# Fitting a minibinder to ribosomal protein S25

How does a small helical protein hold on to a surface where greasy side chains lie among charged ones? It has to cover the hydrocarbon while leaving the charges with partners or water. That was the problem posed by this site on 40S ribosomal protein S25 from Emiliania huxleyi.

The target sequence: LVLFDKITYDKMLADVPKLKLITPSIISEKLKCNGSLARKAVKELLSQKLIRPILTHKSQCVYTRASH

The starting design, an 82-residue minibinder: NSPEEDARLLKIVKELKKIYISLVKKKAKEGNLTSKVIDQLRDASILIRIMRSAVIEGGVPASKIYALIPLFMSIVEDVKAQ

All structures and binding effects here were estimated by computation, and none was tested experimentally.

The target offered K20 and L21 on a loop, I26, E29 and K30 on a helix, and I54, L55, H57, Q60 and V62 on strands. The binder faced them with its second and third helices and the connecting loop. Each mutant was built from the working design, the best so far, and compared with it. Edited positions always belong to the binder.

## 1. Positions 50 and 67

I50->G with A67->L came out behind in the prediction. On helix 2, I50 had rested against target V62, whereas glycine only grazed the nearby strands. L67, on helix 3, made no lasting contact. The binder shifted, and its G59, K64 and I75 lost their contacts. Removing the isoleucine plausibly unseated it, though the leucine may have contributed.

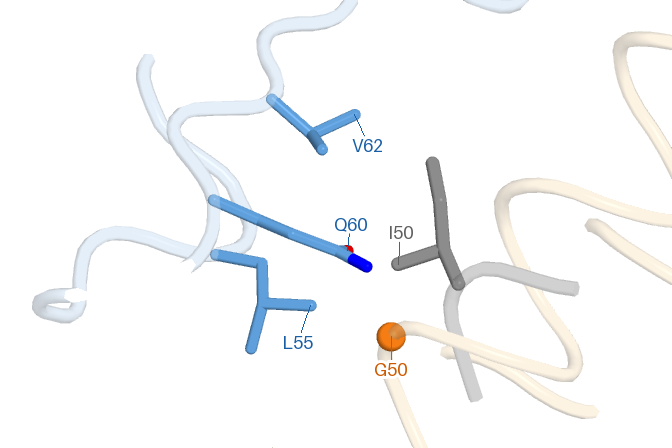
I50->G near target L55, Q60 and V62, with the old side chain gray, the new one orange and target residues blue. Throughout, dashed lines are the polar contacts of just the one model drawn; the text goes by what most predictions agree on, which may be fewer bonds.

## 2. Positions 15 and 54

E15->R with A54->S came out ahead in the prediction. Position 15, on helix 1, had no stable target contact either way. On helix 2, A54 had brushed target Q60, and serine also brushed L55. A small hydroxyl may suit this partly polar edge, but such faint contacts did not explain the gain. Both edits entered the working design.

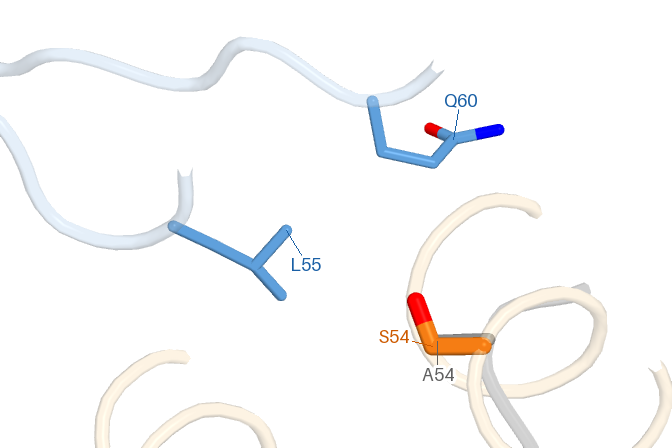
A54->S beside target L55 and Q60.

## 3. Positions 50 and 67

The prediction put I50->Y with A67->V far behind. Previously I50 had leaned on target V62 and A67 had skimmed I54; now the binder could not be placed reliably. An aromatic ring may have been too bulky for the strand surface, although the valine was also a suspect.

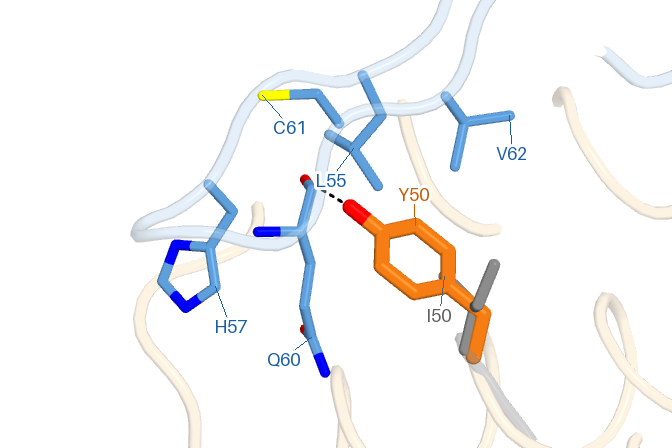
I50->Y among target L55, H57, Q60, C61 and V62.

## 4. Positions 67 and 74

A67->V with S74->A came out far behind in the prediction. Valine skimmed target I54 much as alanine had. On helix 3, S74 had nestled against target K20 and hydrogen-bonded to it, while alanine, lacking the hydroxyl, hardly reached it. That lost bond was the likelier cause, though it was not tested alone.

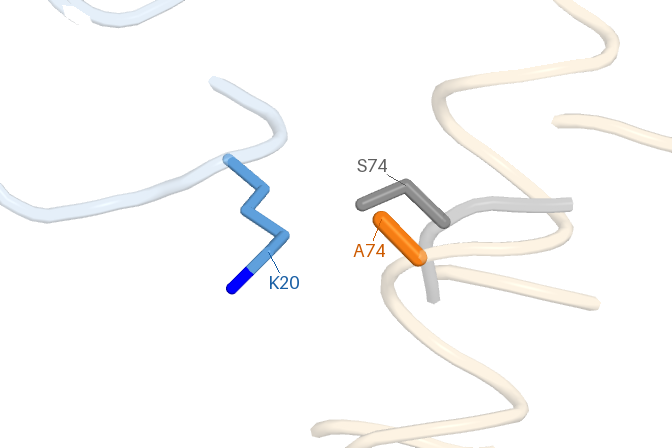
S74->A next to target K20.

## 5. Positions 47 and 78

Combining L47->G and D78->F left the mutant far behind in the prediction. Glycine surrendered most of helix 2's leucine contact with target L21, and phenylalanine abolished helix 3's salt bridge to K20. Binder D43 and I46 also left L21, and D43 replaced D39 as the partner of target K30. Both edits probably loosened the hold on the target's loop.

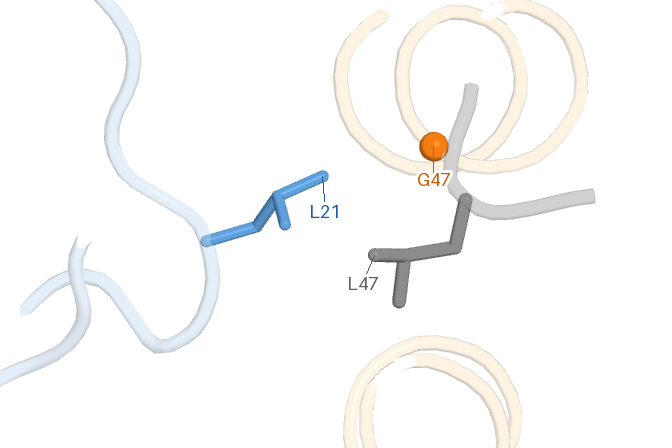
L47->G facing target L21.

## 6. Positions 43 and 59

D43->F with G59->S came out behind in the prediction. On helix 2, phenylalanine kept the aspartate's contact with target L21 and added I26. In the loop, serine preserved the backbone hydrogen bond to target H57. The contacts gave no reason for the setback; perhaps the acid was useful near target K30, or the loop needed glycine's flexibility.

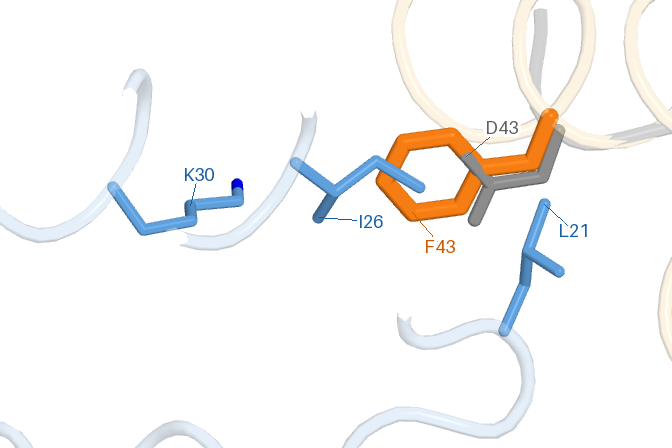
D43->F near target L21, I26 and K30.

## 7. Positions 42, 50 and 54

R42->K, I50->L and S54->A together fell far behind in the prediction. No trustworthy arrangement remained to replace R42's salt bridge with target E29 or I50's packing on V62. Alanine at 54 had been tolerated originally, so suspicion fell on the other edits. Lysine keeps the charge and leucine the greasiness, but each changes the shape.

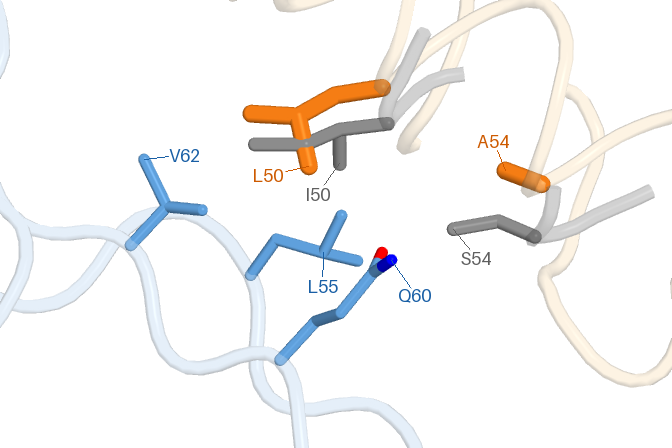
I50->L and S54->A near target L55, Q60 and V62.

## 8. Positions 28 and 46

With A28->I and I46->R, the mutant came out ahead in the prediction. Position 28, on helix 1, stayed off the interface. On helix 2, I46 had touched target L21; arginine kept that contact, reached I26 and formed a salt bridge with E29. Binder E57 also gained a hydrogen bond to target S59.

Arginine's hydrocarbon stem and charged tip seemed well matched to a greasy patch bordered by an acid, although I28 may have helped. Both edits were carried forward.

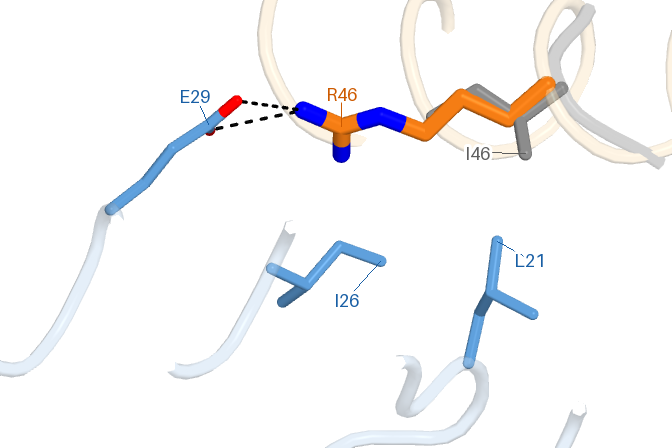
I46->R with target L21, I26 and E29.

## 9. Positions 11 and 57

K11->R with E57->Q came out about level in the prediction. Position 11, on helix 1, never engaged the target steadily. On helix 2, glutamine gave up the glutamate's hydrogen bond to target S59, suggesting that this bond was worth little. The working design stayed as it was.

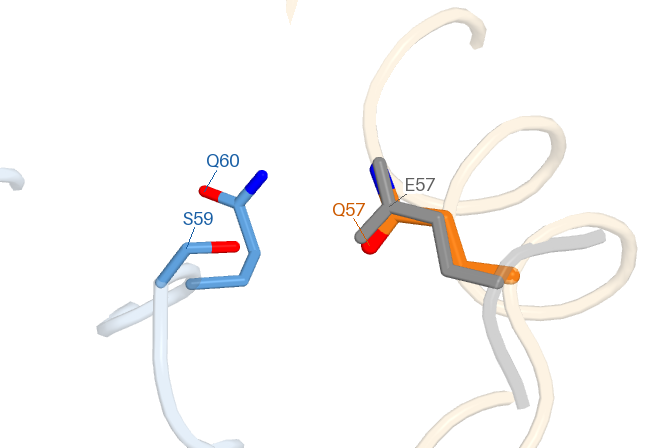
E57->Q beside target S59 and Q60.

## 10. Positions 43, 67 and 74

The prediction placed D43->M, A67->G and S74->G far behind. D43 had lain against target L21, A67 near I54, and S74 had bonded to K20, but the mutant found no dependable binding position. Besides removing the hydroxyl, the glycines may have destabilized helix 3; methionine's share was unknown.

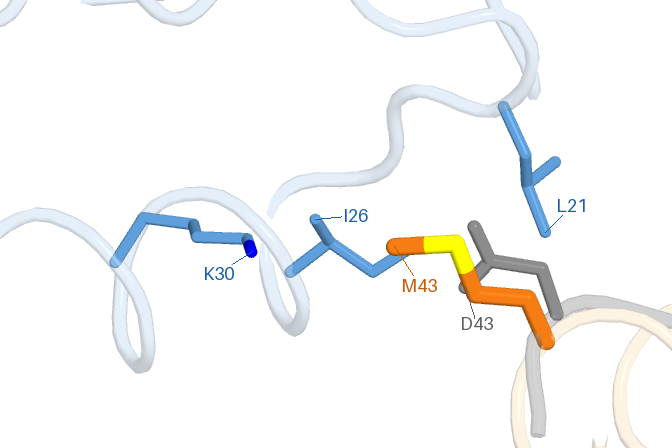
D43->M near target L21, I26 and K30.

## 11. Positions 47 and 53

L47->F with S53->E landed far behind in the prediction. On helix 2, glutamate retained serine's hydrogen bond to target Q60. Phenylalanine touched target K20 as well as L21, but binder D43 lost L21, and L71 traded K20 for T64. The larger ring may have pushed its neighbors out of place.

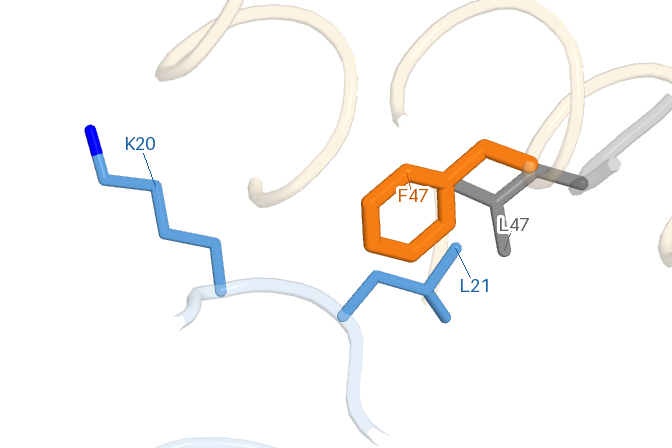
L47->F against target K20 and L21.

## 12. Positions 46 and 54

R46->I with S54->Q drew roughly even in the prediction. Isoleucine kept target L21 but relinquished I26 and E29. Glutamine, longer than serine, packed against target L55 and hydrogen-bonded to H57, while binder S53 and G59 lost their bonds to Q60 and H57. Gains and losses may have cancelled, and neither edit was kept.

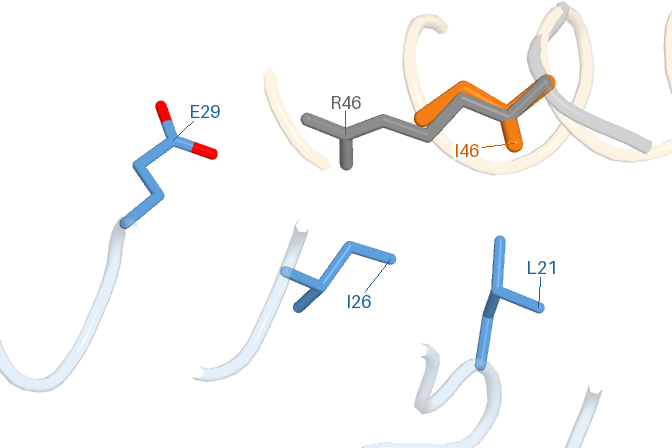
R46->I with target L21, I26 and E29.

## 13. Positions 39, 46 and 57

D39->A, R46->N and E57->D came out behind in the prediction. Alanine removed helix 2's salt bridge to target K30. Asparagine lost I26 and E29 and scarcely met L21, and aspartate no longer reached S59. Since the S59 bond had looked dispensable, the edits at 39 and 46 were the likelier causes.

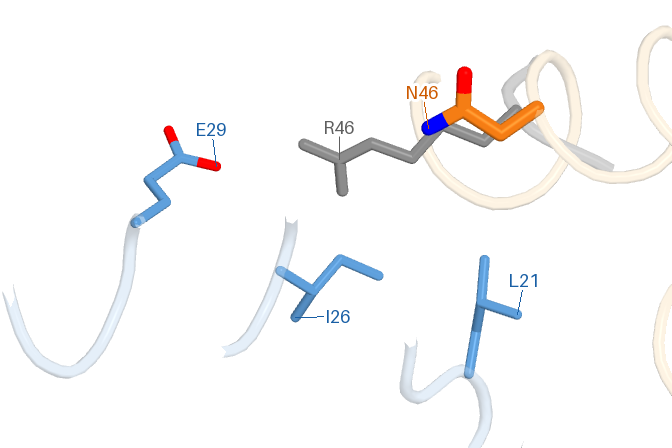
R46->N near target L21, I26 and E29.

## 14. Positions 47, 60 and 64

L47->M, V60->L and K64->F finished far behind in the prediction. L47 had covered target L21, V60 in the loop had met L55 and H57, and K64 on helix 3 had lain along L55. The mutant had no reliable fit. Enlarging both neighbors of L55 may have crowded the strand, though methionine could not be excluded.

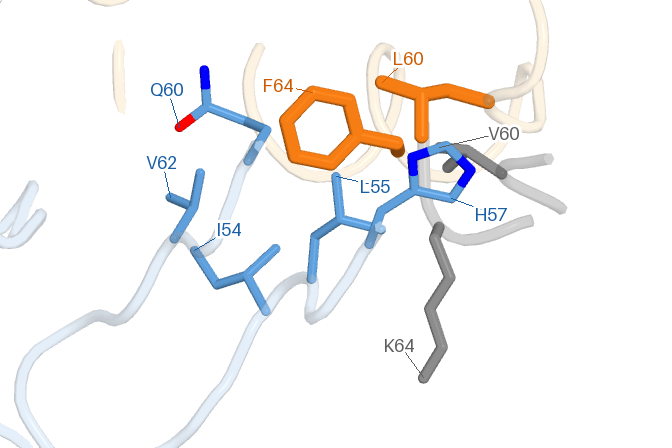
V60->L and K64->F among target I54, L55, H57, Q60 and V62.

## 15. Positions 46 and 54

R46->I with S54->H came out far behind in the prediction. Isoleucine again held only target L21. Histidine pressed against target L55 and H57, and binder S53, E57 and G59 all lost hydrogen bonds.

This mutant differed from mutant 12 only at position 54, so histidine was the poorer choice there. Its rigid ring apparently disturbed the neighboring bonds without supplying a replacement, as glutamine had.

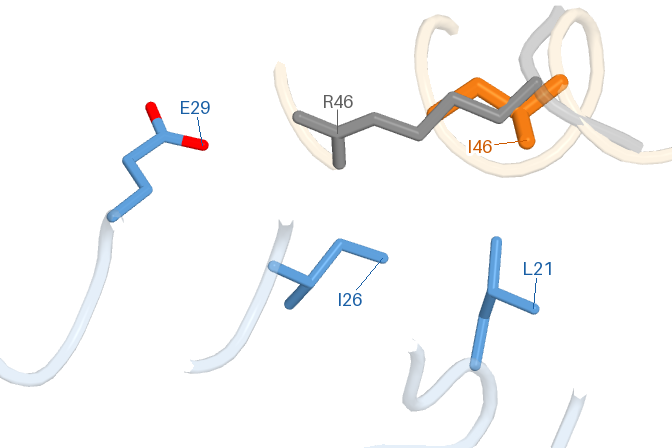
R46->I near target L21, I26 and E29.

## 16. Positions 1, 2 and 56

N1->S, S2->N and I56->K came out ahead in the prediction. Neither the amino-terminal pair nor position 56 on helix 2 contacted the target steadily, before or after. The interface therefore offered no explanation, and any benefit to the binder's own fold was conjecture. All three edits joined the working design.

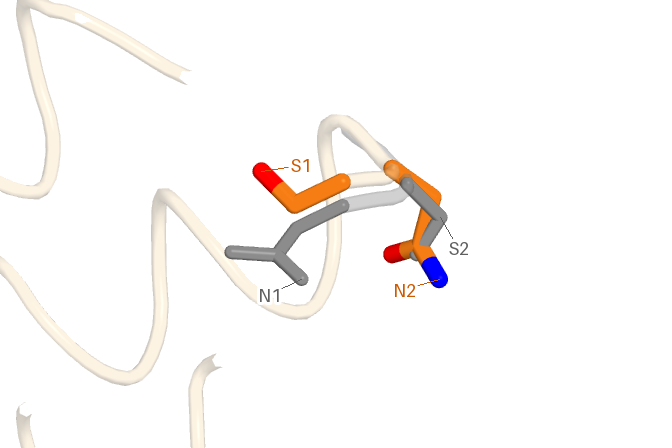
N1->S and S2->N, with no target residue close enough to be drawn.

## 17. Positions 50 and 64

For I50->Q with K64->Y, the prediction was a finish far behind. I50 had sat on target V62 and K64 on L55, and the mutant could not be positioned with confidence. A polar amide probably suited valine poorly, and tyrosine may have been too bulky beside the strand.

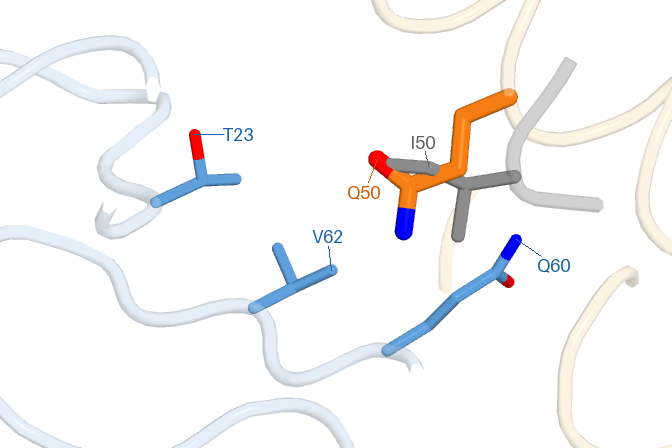
I50->Q near target T23, Q60 and V62.

## What this target wants

The best design was mutant 16, far ahead of the start in the prediction. It carried N1->S, S2->N, E15->R, A28->I, I46->R, A54->S and I56->K.

Its sequence: SNPEEDARLLKIVKRLKKIYISLVKKKIKEGNLTSKVIDQLRDASRLIRIMRSSVKEGGVPASKIYALIPLFMSIVEDVKAQ

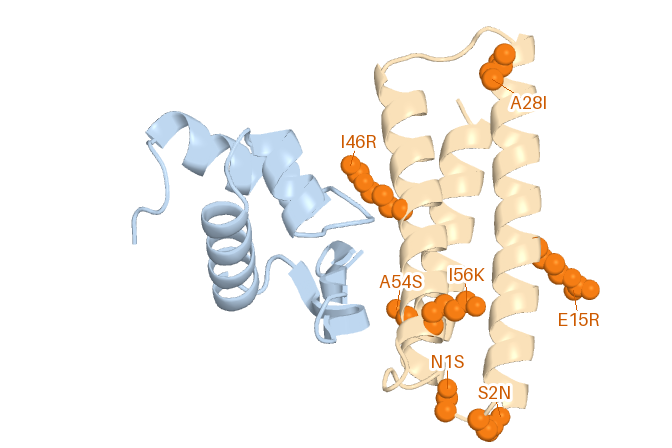
The final complex, with the target pale blue, the binder pale orange and side chains that differ from the start as orange spheres.

The predictions favored aliphatic side chains of the right size at the center: binder L47 on target L21, I50 on V62, V60 on L55 and H57, and L68 on I54. Binder K64 lay along target L55, D43 touched L21, and G59 offered its backbone to H57.

Around that center, they favored complementary charges: binder D39 for target K30, and R42 and R46 for E29. R46 also covered target L21 and I26, although isoleucine did about as well when paired with binder Q54. Target K20 was met by hydrocarbon from binder L71 and I75, a hydroxyl from S74 and an acid from D78.

The predictions argued against aromatic rings at binder positions 43, 47, 50, 64 and 78, histidine at 54, glycine in the contacting helices, and stripping K20 of its polar partners. Because edits came in groups, most of these preferences remained inferences, but adding contacts was no guarantee of better predicted binding.